Nanobody substitutions against an HPr family phosphocarrier protein

The surface covered by this nanobody consists mainly of the N-terminal strand of its target and part of a neighbouring strand. The target is an HPr family phosphocarrier protein from a Deltaproteobacteria bacterium. All structures and effects described here are model predictions, untested by experiment.

Target sequence: MQTIERELTVLNKFGLHARSAATIVKELNKYKSKVVLKKGDAVVDGKSILDIITLNCPKGSRIVAEITGEDAADAIKALTELFANRFGEE

Starting nanobody: QVQLVETGGGLVQAGGSLRLSCAASGRTDSGLYYAWFRQAPGTEREFVALIRGGDRTEYADSVKGRFVISRDNDKNMAYLQMNSLKSEDTAIYYCGAAEFIVINSNVKESDFDYWGQGTQVTVSS

Predicted structure:
């Protein structure tokens, strides 16, 4: 079983907030893989809106996603695209 | 498409130091993973160092405590500071890069998608 790591940058104007966190969780729930998001010492469940908000990620924040599971490659691809497209926000 | 160019190689006396640089250009997403590998004549390319997310680092046993990998994401640069050089460090040093990495297995050449042309490091006794 492999764990895939990818560093991601928050590019949207308002950062990871209730709407963008909900967008992330909605997408990640399509996948069976476990998703952990890390910033500094903080480690949170990437499938929990509240956890993502508590990570405190304004625009410019760099975070690390670690994804484990059979569909991890598909999950990281989807997550990367969400970050690149700024979660459909400004 | 990412292009990598290594610089900083050369001839150095045993016990000396060199700093290698790797410049990345082209289409880069935020956060490339950089690794250094090296190849001496008659051998396979071997892992030297990797810089992970959050600036975590991994090293081959043969270089631990002597080499330091670092990066500057704003400049799309990676570096390898090589100290206390030995004749056994003589090799062509290659910079490799990837958009994501597998972290629960040994670091392998096949984990990296982009490679530079290499820079020669020669350590004389």

Residues are numbered sequentially along each chain, without an antibody numbering scheme. Each round alters the nanobody and is compared with the parent sequence, meaning the best design up to that point.

Round 1. What does F100N do in CDR3?

Prediction: The substitution is tolerated, with little change. Like Phe100, Asn100 rests against target Ile4 and Arg6, and it adds a hydrogen bond to Arg6. Meanwhile, binder Gly54 loses its backbone hydrogen bond to target Glu7, so gain and loss may cancel. Phe100 stays.

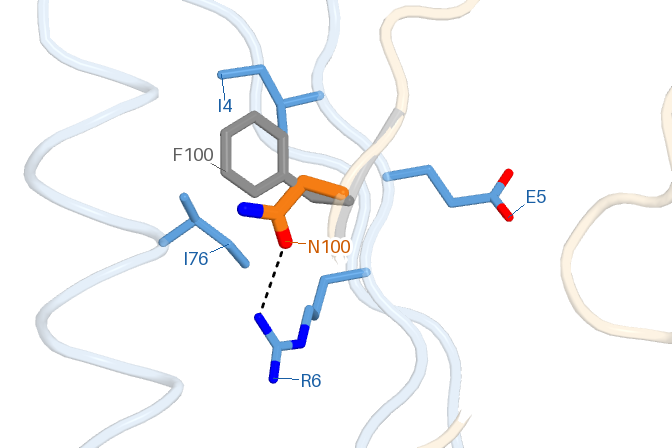
F100N with target Ile4, Glu5, Arg6 and Ile76; close-ups show the old side chain gray, the new one orange and target residues blue. Throughout, dashed lines are the polar contacts of just the one model drawn; a bond that most other predictions lack is treated as absent in the text.

Round 2. How does E99Y, also in CDR3, compare?

Prediction: It comes out about level and is not adopted. Both glutamate and tyrosine only graze target Arg6, suggesting that the negative charge contributes little here.

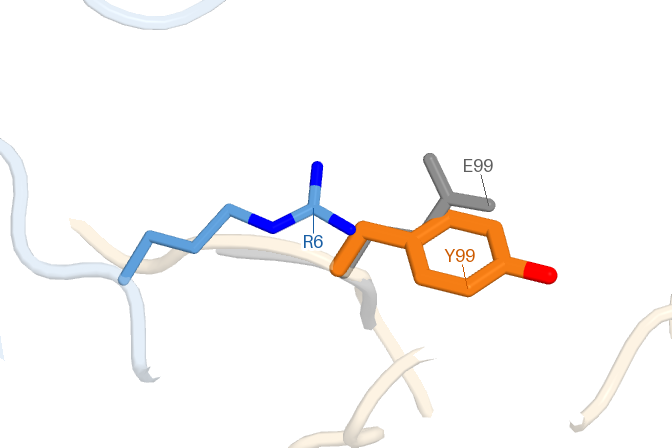
E99Y with target Arg6.

Round 3. What follows from G31Q in CDR1?

Prediction: There is little difference, and Gly31 remains. Glycine brushes target Glu7, while glutamine also reaches Arg62 but engages neither firmly. Extra length alone seems to offer little.

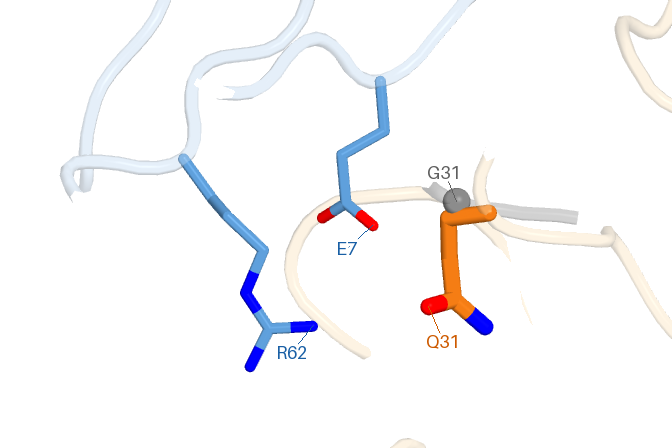
G31Q with target Glu7 and Arg62.

Round 4. What is the effect of Y33F in CDR1?

Prediction: This is a poorer predicted binder, so Tyr33 stays. Phenylalanine still lies against target Glu5 and Arg6, but the hydrogen bonds to Glu5 and to the backbone of Arg6 and Glu7 disappear. The side chains differ only by a hydroxyl, which probably anchors the ring to this polar surface.

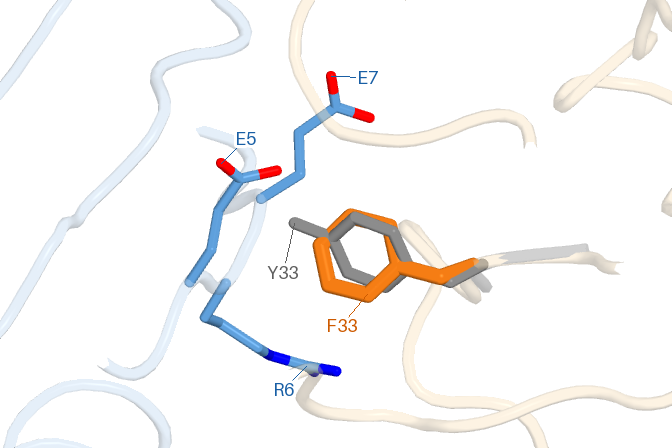
Y33F with target Glu5, Arg6 and Glu7.

Round 5. How does F100L fare in CDR3?

Prediction: It is tolerated, about even with the parent sequence, which is retained. Leucine covers target Ile4 and Arg6 as phenylalanine does, though binder Gly54 again loses its bond to target Glu7. Together with Asn100, this suggests that an aromatic ring is optional here.

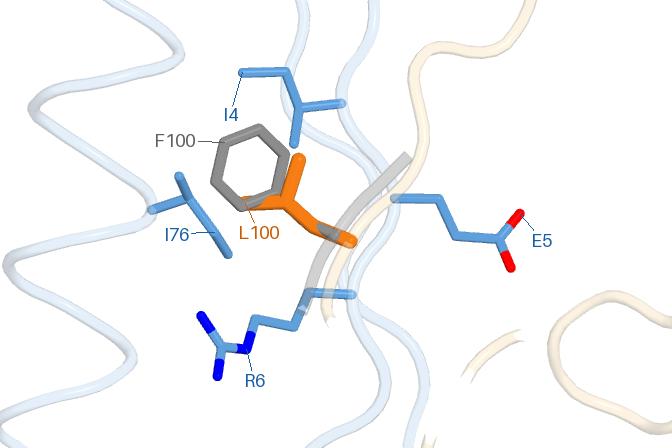
F100L with target Ile4, Glu5, Arg6 and Ile76.

Round 6. What happens with I103R in CDR3?

Prediction: It comes out far behind and is discarded. Ile103 makes a backbone-to-backbone hydrogen bond with target Thr3 and nestles against Thr3, Glu5 and Glu66. Arginine keeps that bond and forms salt bridges with both glutamates, but brings its positive charge near target Lys38. Repulsion and the cost of partly burying a charge may outweigh the new bridges.

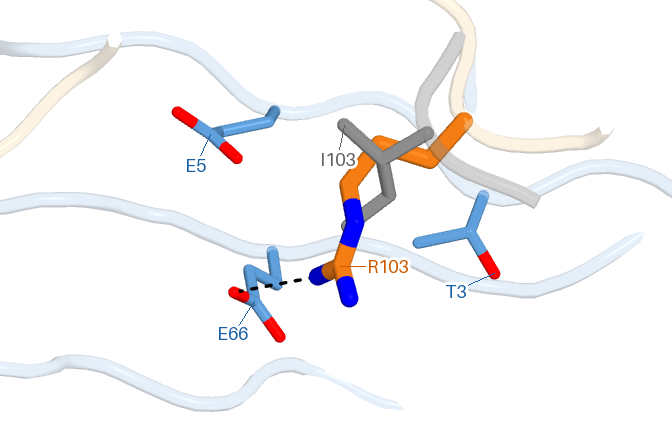
I103R with target Thr3, Glu5 and Glu66.

Round 7. Where does D29I in CDR1 leave the design?

Prediction: It comes out ahead and becomes the parent sequence. Neither residue touches the target consistently, and binder Tyr33 loses its hydrogen bond to the target Arg6 backbone. The contacts do not explain the gain.

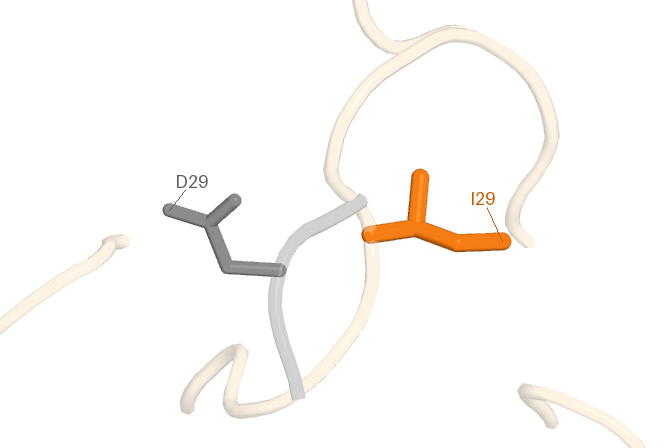
D29I, with the old binder overlaid on the new pose and no target residue near enough to draw.

Round 8. What does I29D + G31R + G53V + D55G do across CDR1 and CDR2?

Prediction: The combination is advantageous and is carried forward. The restored Asp29 now hydrogen-bonds through its backbone to target Thr9. Arg31 lies against target Glu7 and Arg62, forming a salt bridge and a backbone hydrogen bond with Glu7, despite sharing Arg62's charge. Val53 trades glycine's backbone bond to target Glu5 for packing against Glu7, while position 55 stays out of steady contact.

Binder Ser30 also gains hydrogen bonds to target Thr9 and the Glu7 backbone, while binder Tyr33, Gly54 and Arg71 lose their bonds to Glu7. This reorganization around Glu7 plausibly helps, but no single substitution can be credited.

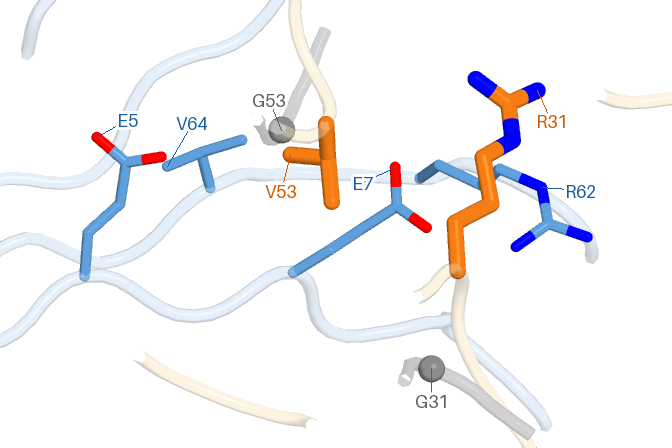
G31R + G53V with target Glu5, Glu7, Arg62 and Val64.

Round 9. How does R31Y + I101H, in CDR1 and CDR3, compare?

Prediction: The pair is severely damaging and is dropped. In the parent sequence, Arg31 forms a salt bridge with target Glu7, and Ile101 pairs its backbone with target Glu5. The variant cannot be placed reliably on the target, so its contacts are unknown and either substitution could be responsible.

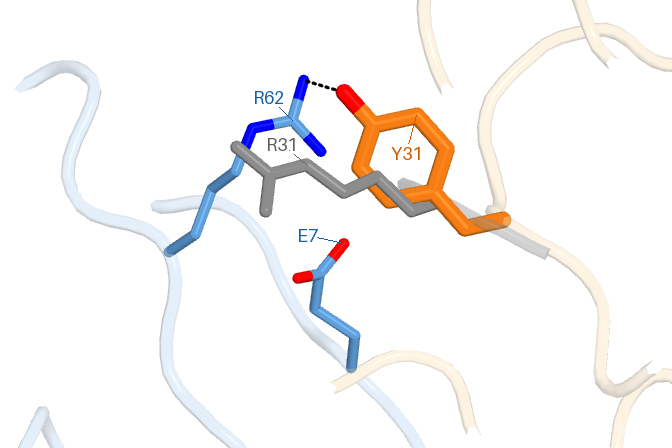
R31Y with target Glu7 and Arg62.

Round 10. What comes of S30R in CDR1?

Prediction: This is a much poorer predicted binder, and Ser30 stays. Serine fits against target Glu7 and hydrogen-bonds to Thr9 and to the backbone of both. Arginine loses all this and sits near the similarly charged target Arg6. Binder Asp29 also lets go of Thr9, and a new salt bridge from binder Glu99 to Arg6 does not compensate. The site appears to suit a small polar residue.

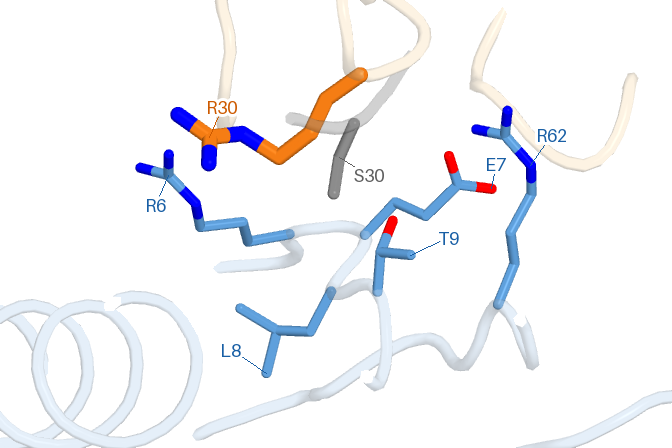
S30R with target Arg6, Glu7, Leu8, Thr9 and Arg62.

Round 11. What does I101Y do in CDR3?

Prediction: It falls far behind, so Ile101 is kept. The backbone bond to target Glu5 survives, but binder Ser30 loses a hydrogen bond to target Thr9, binder Arg52 a salt bridge to Glu66, and binder Val102 its contact with Gln2. These scattered losses suggest that the ring shifts the whole fit, which might also apply to His101 in round 9.

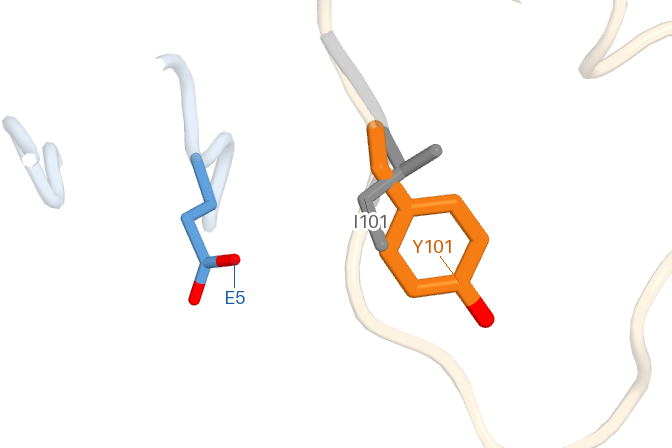
I101Y with target Glu5.

Round 12. What is the effect of N106P + D113A in CDR3?

Prediction: The pair is advantageous and joins the parent sequence. Neither position contacts the target steadily, before or after. Proline might stiffen the loop, and alanine removes a charge, but the contacts offer no explanation and the two effects cannot be separated.

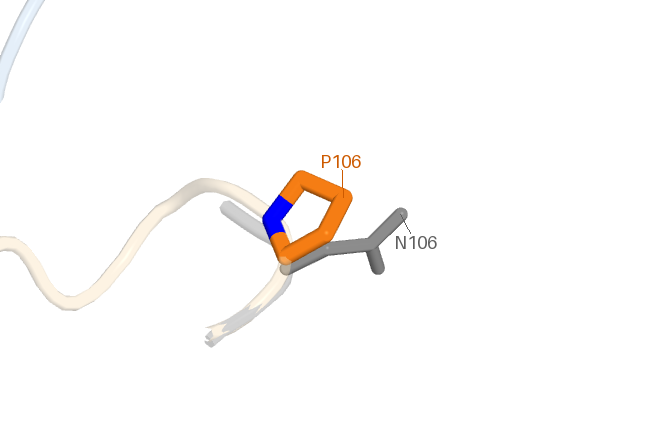
N106P, with no target residue near enough to draw.

Round 13. How does D29Q + Y33N fare in CDR1?

Prediction: It comes out far behind and is set aside. Gln29 preserves the backbone bond to target Thr9, whereas Asn33 loses tyrosine's hydrogen bond to target Glu5 and its packing against Glu5 and Arg6. Binder Ser30 swaps a bond to Thr9 for one to Arg6. Given round 4, losing tyrosine is the likelier cause, although this pair does not isolate it.

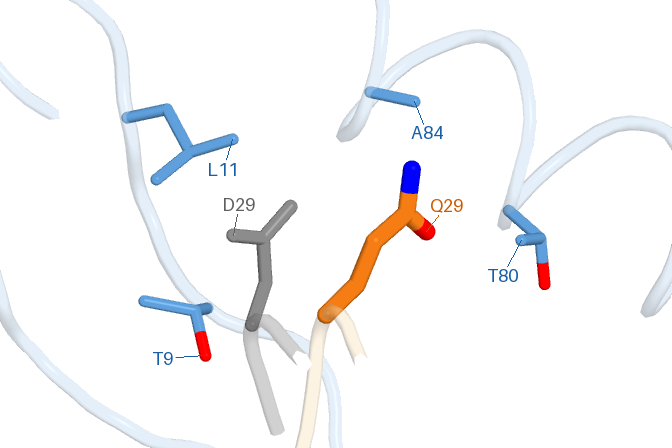
D29Q with target Thr9, Leu11, Thr80 and Ala84.

Round 14. What follows from V102Y in CDR3?

Prediction: The result is a better predicted binder and the new parent sequence. Valine touches only target Gln2, while tyrosine extends to Ile4 as well. Binder Asn104 gives up its contact with Gln2 and its hydrogen bonds to the target backbone at Met1 and Thr3. Covering hydrophobic Ile4 with a broad ring may be worth more than those interactions.

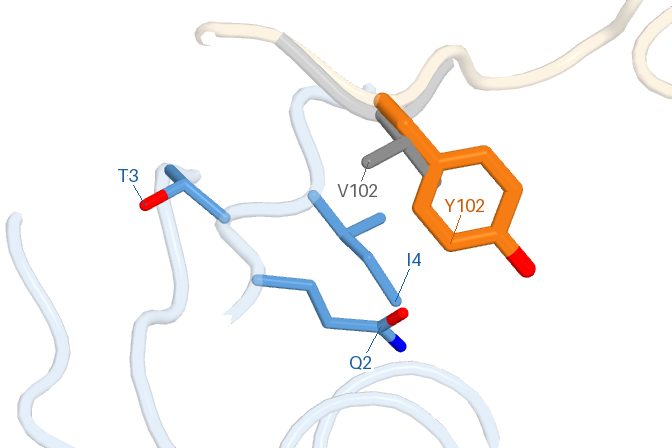
V102Y with target Gln2, Thr3 and Ile4.

Round 15. What happens with V53L in CDR2?

Prediction: It is strongly damaging, and Val53 remains. Both side chains rest on target Glu7. With leucine, binder Tyr33 gains a hydrogen bond to the target Glu5 backbone, while binder Ser30 loses one to the Thr9 backbone. The longer side chain may crowd the site, though these modest changes hardly account for so large a drop.

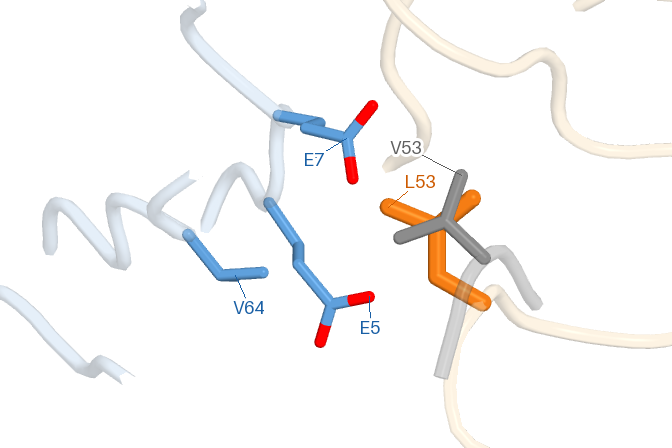
V53L with target Glu5, Glu7 and Val64.

Round 16. How does I103L compare in CDR3?

Prediction: It is tolerated, with no clear gain, so Ile103 stays. Leucine keeps the backbone bond and packing with target Thr3 and also touches Glu5. Set beside the arginine result, this suggests a preference for a medium-sized nonpolar side chain.

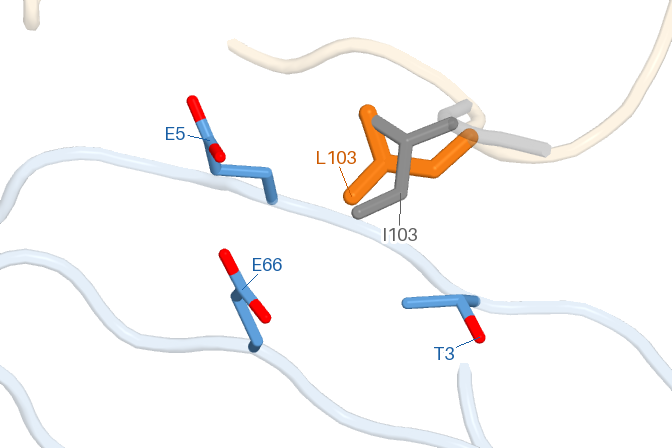
I103L with target Thr3, Glu5 and Glu66.

The best design overall comes from round 14 and differs from the start by G31R + G53V + D55G + V102Y + N106P + D113A. It comes out far ahead of the starting nanobody in the prediction, with a confidently modelled interface.

Final nanobody: QVQLVETGGGLVQAGGSLRLSCAASGRTDSRLYYAWFRQAPGTEREFVALIRVGGRTEYADSVKGRFVISRDNDKNMAYLQMNSLKSEDTAIYYCGAAEFIYINSPVKESDFAYWGQGTQVTVSS

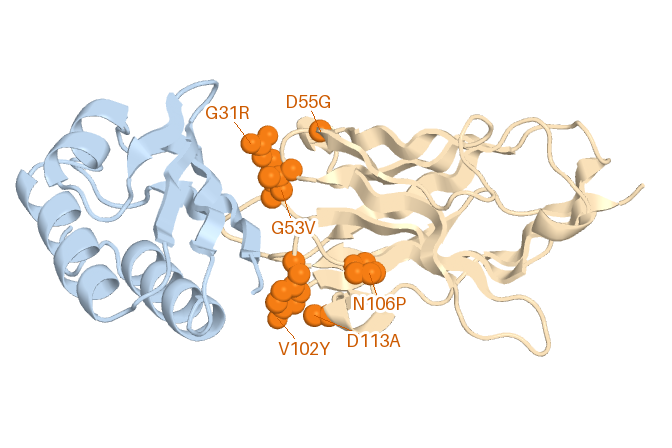
The final complex, with the target pale blue, the binder pale orange and side chains that differ from the start as orange spheres.

For this target, the predictions favor a binder that follows the N-terminal strand from Gln2 to Thr9. In CDR3, binder Ile101 and Ile103 pair their backbones with target Glu5 and Thr3. Isoleucine is favored at 101, isoleucine or leucine at 103, and tyrosine at 102 to cover target Gln2 and Ile4. Binder positions 99 and 100 appear more forgiving.

Further along, binder Tyr33 offers target Glu5 a hydroxyl and binder Arg52 offers it a positive charge. Small, polar Ser30 bonds to target Glu7 and Thr9, while Arg31 and compact Val53, introduced together, meet Glu7. Pro106 and Ala113 are favored as a pair, for reasons the contacts leave open.

The predictions argue against arginine at binder position 30 or 103, tyrosine and possibly other rings at 101, leucine at 53, and removal of the Tyr33 hydroxyl. Because the target's glutamates lie among positive residues, an added salt bridge seems useful only when the whole side chain suits its surroundings.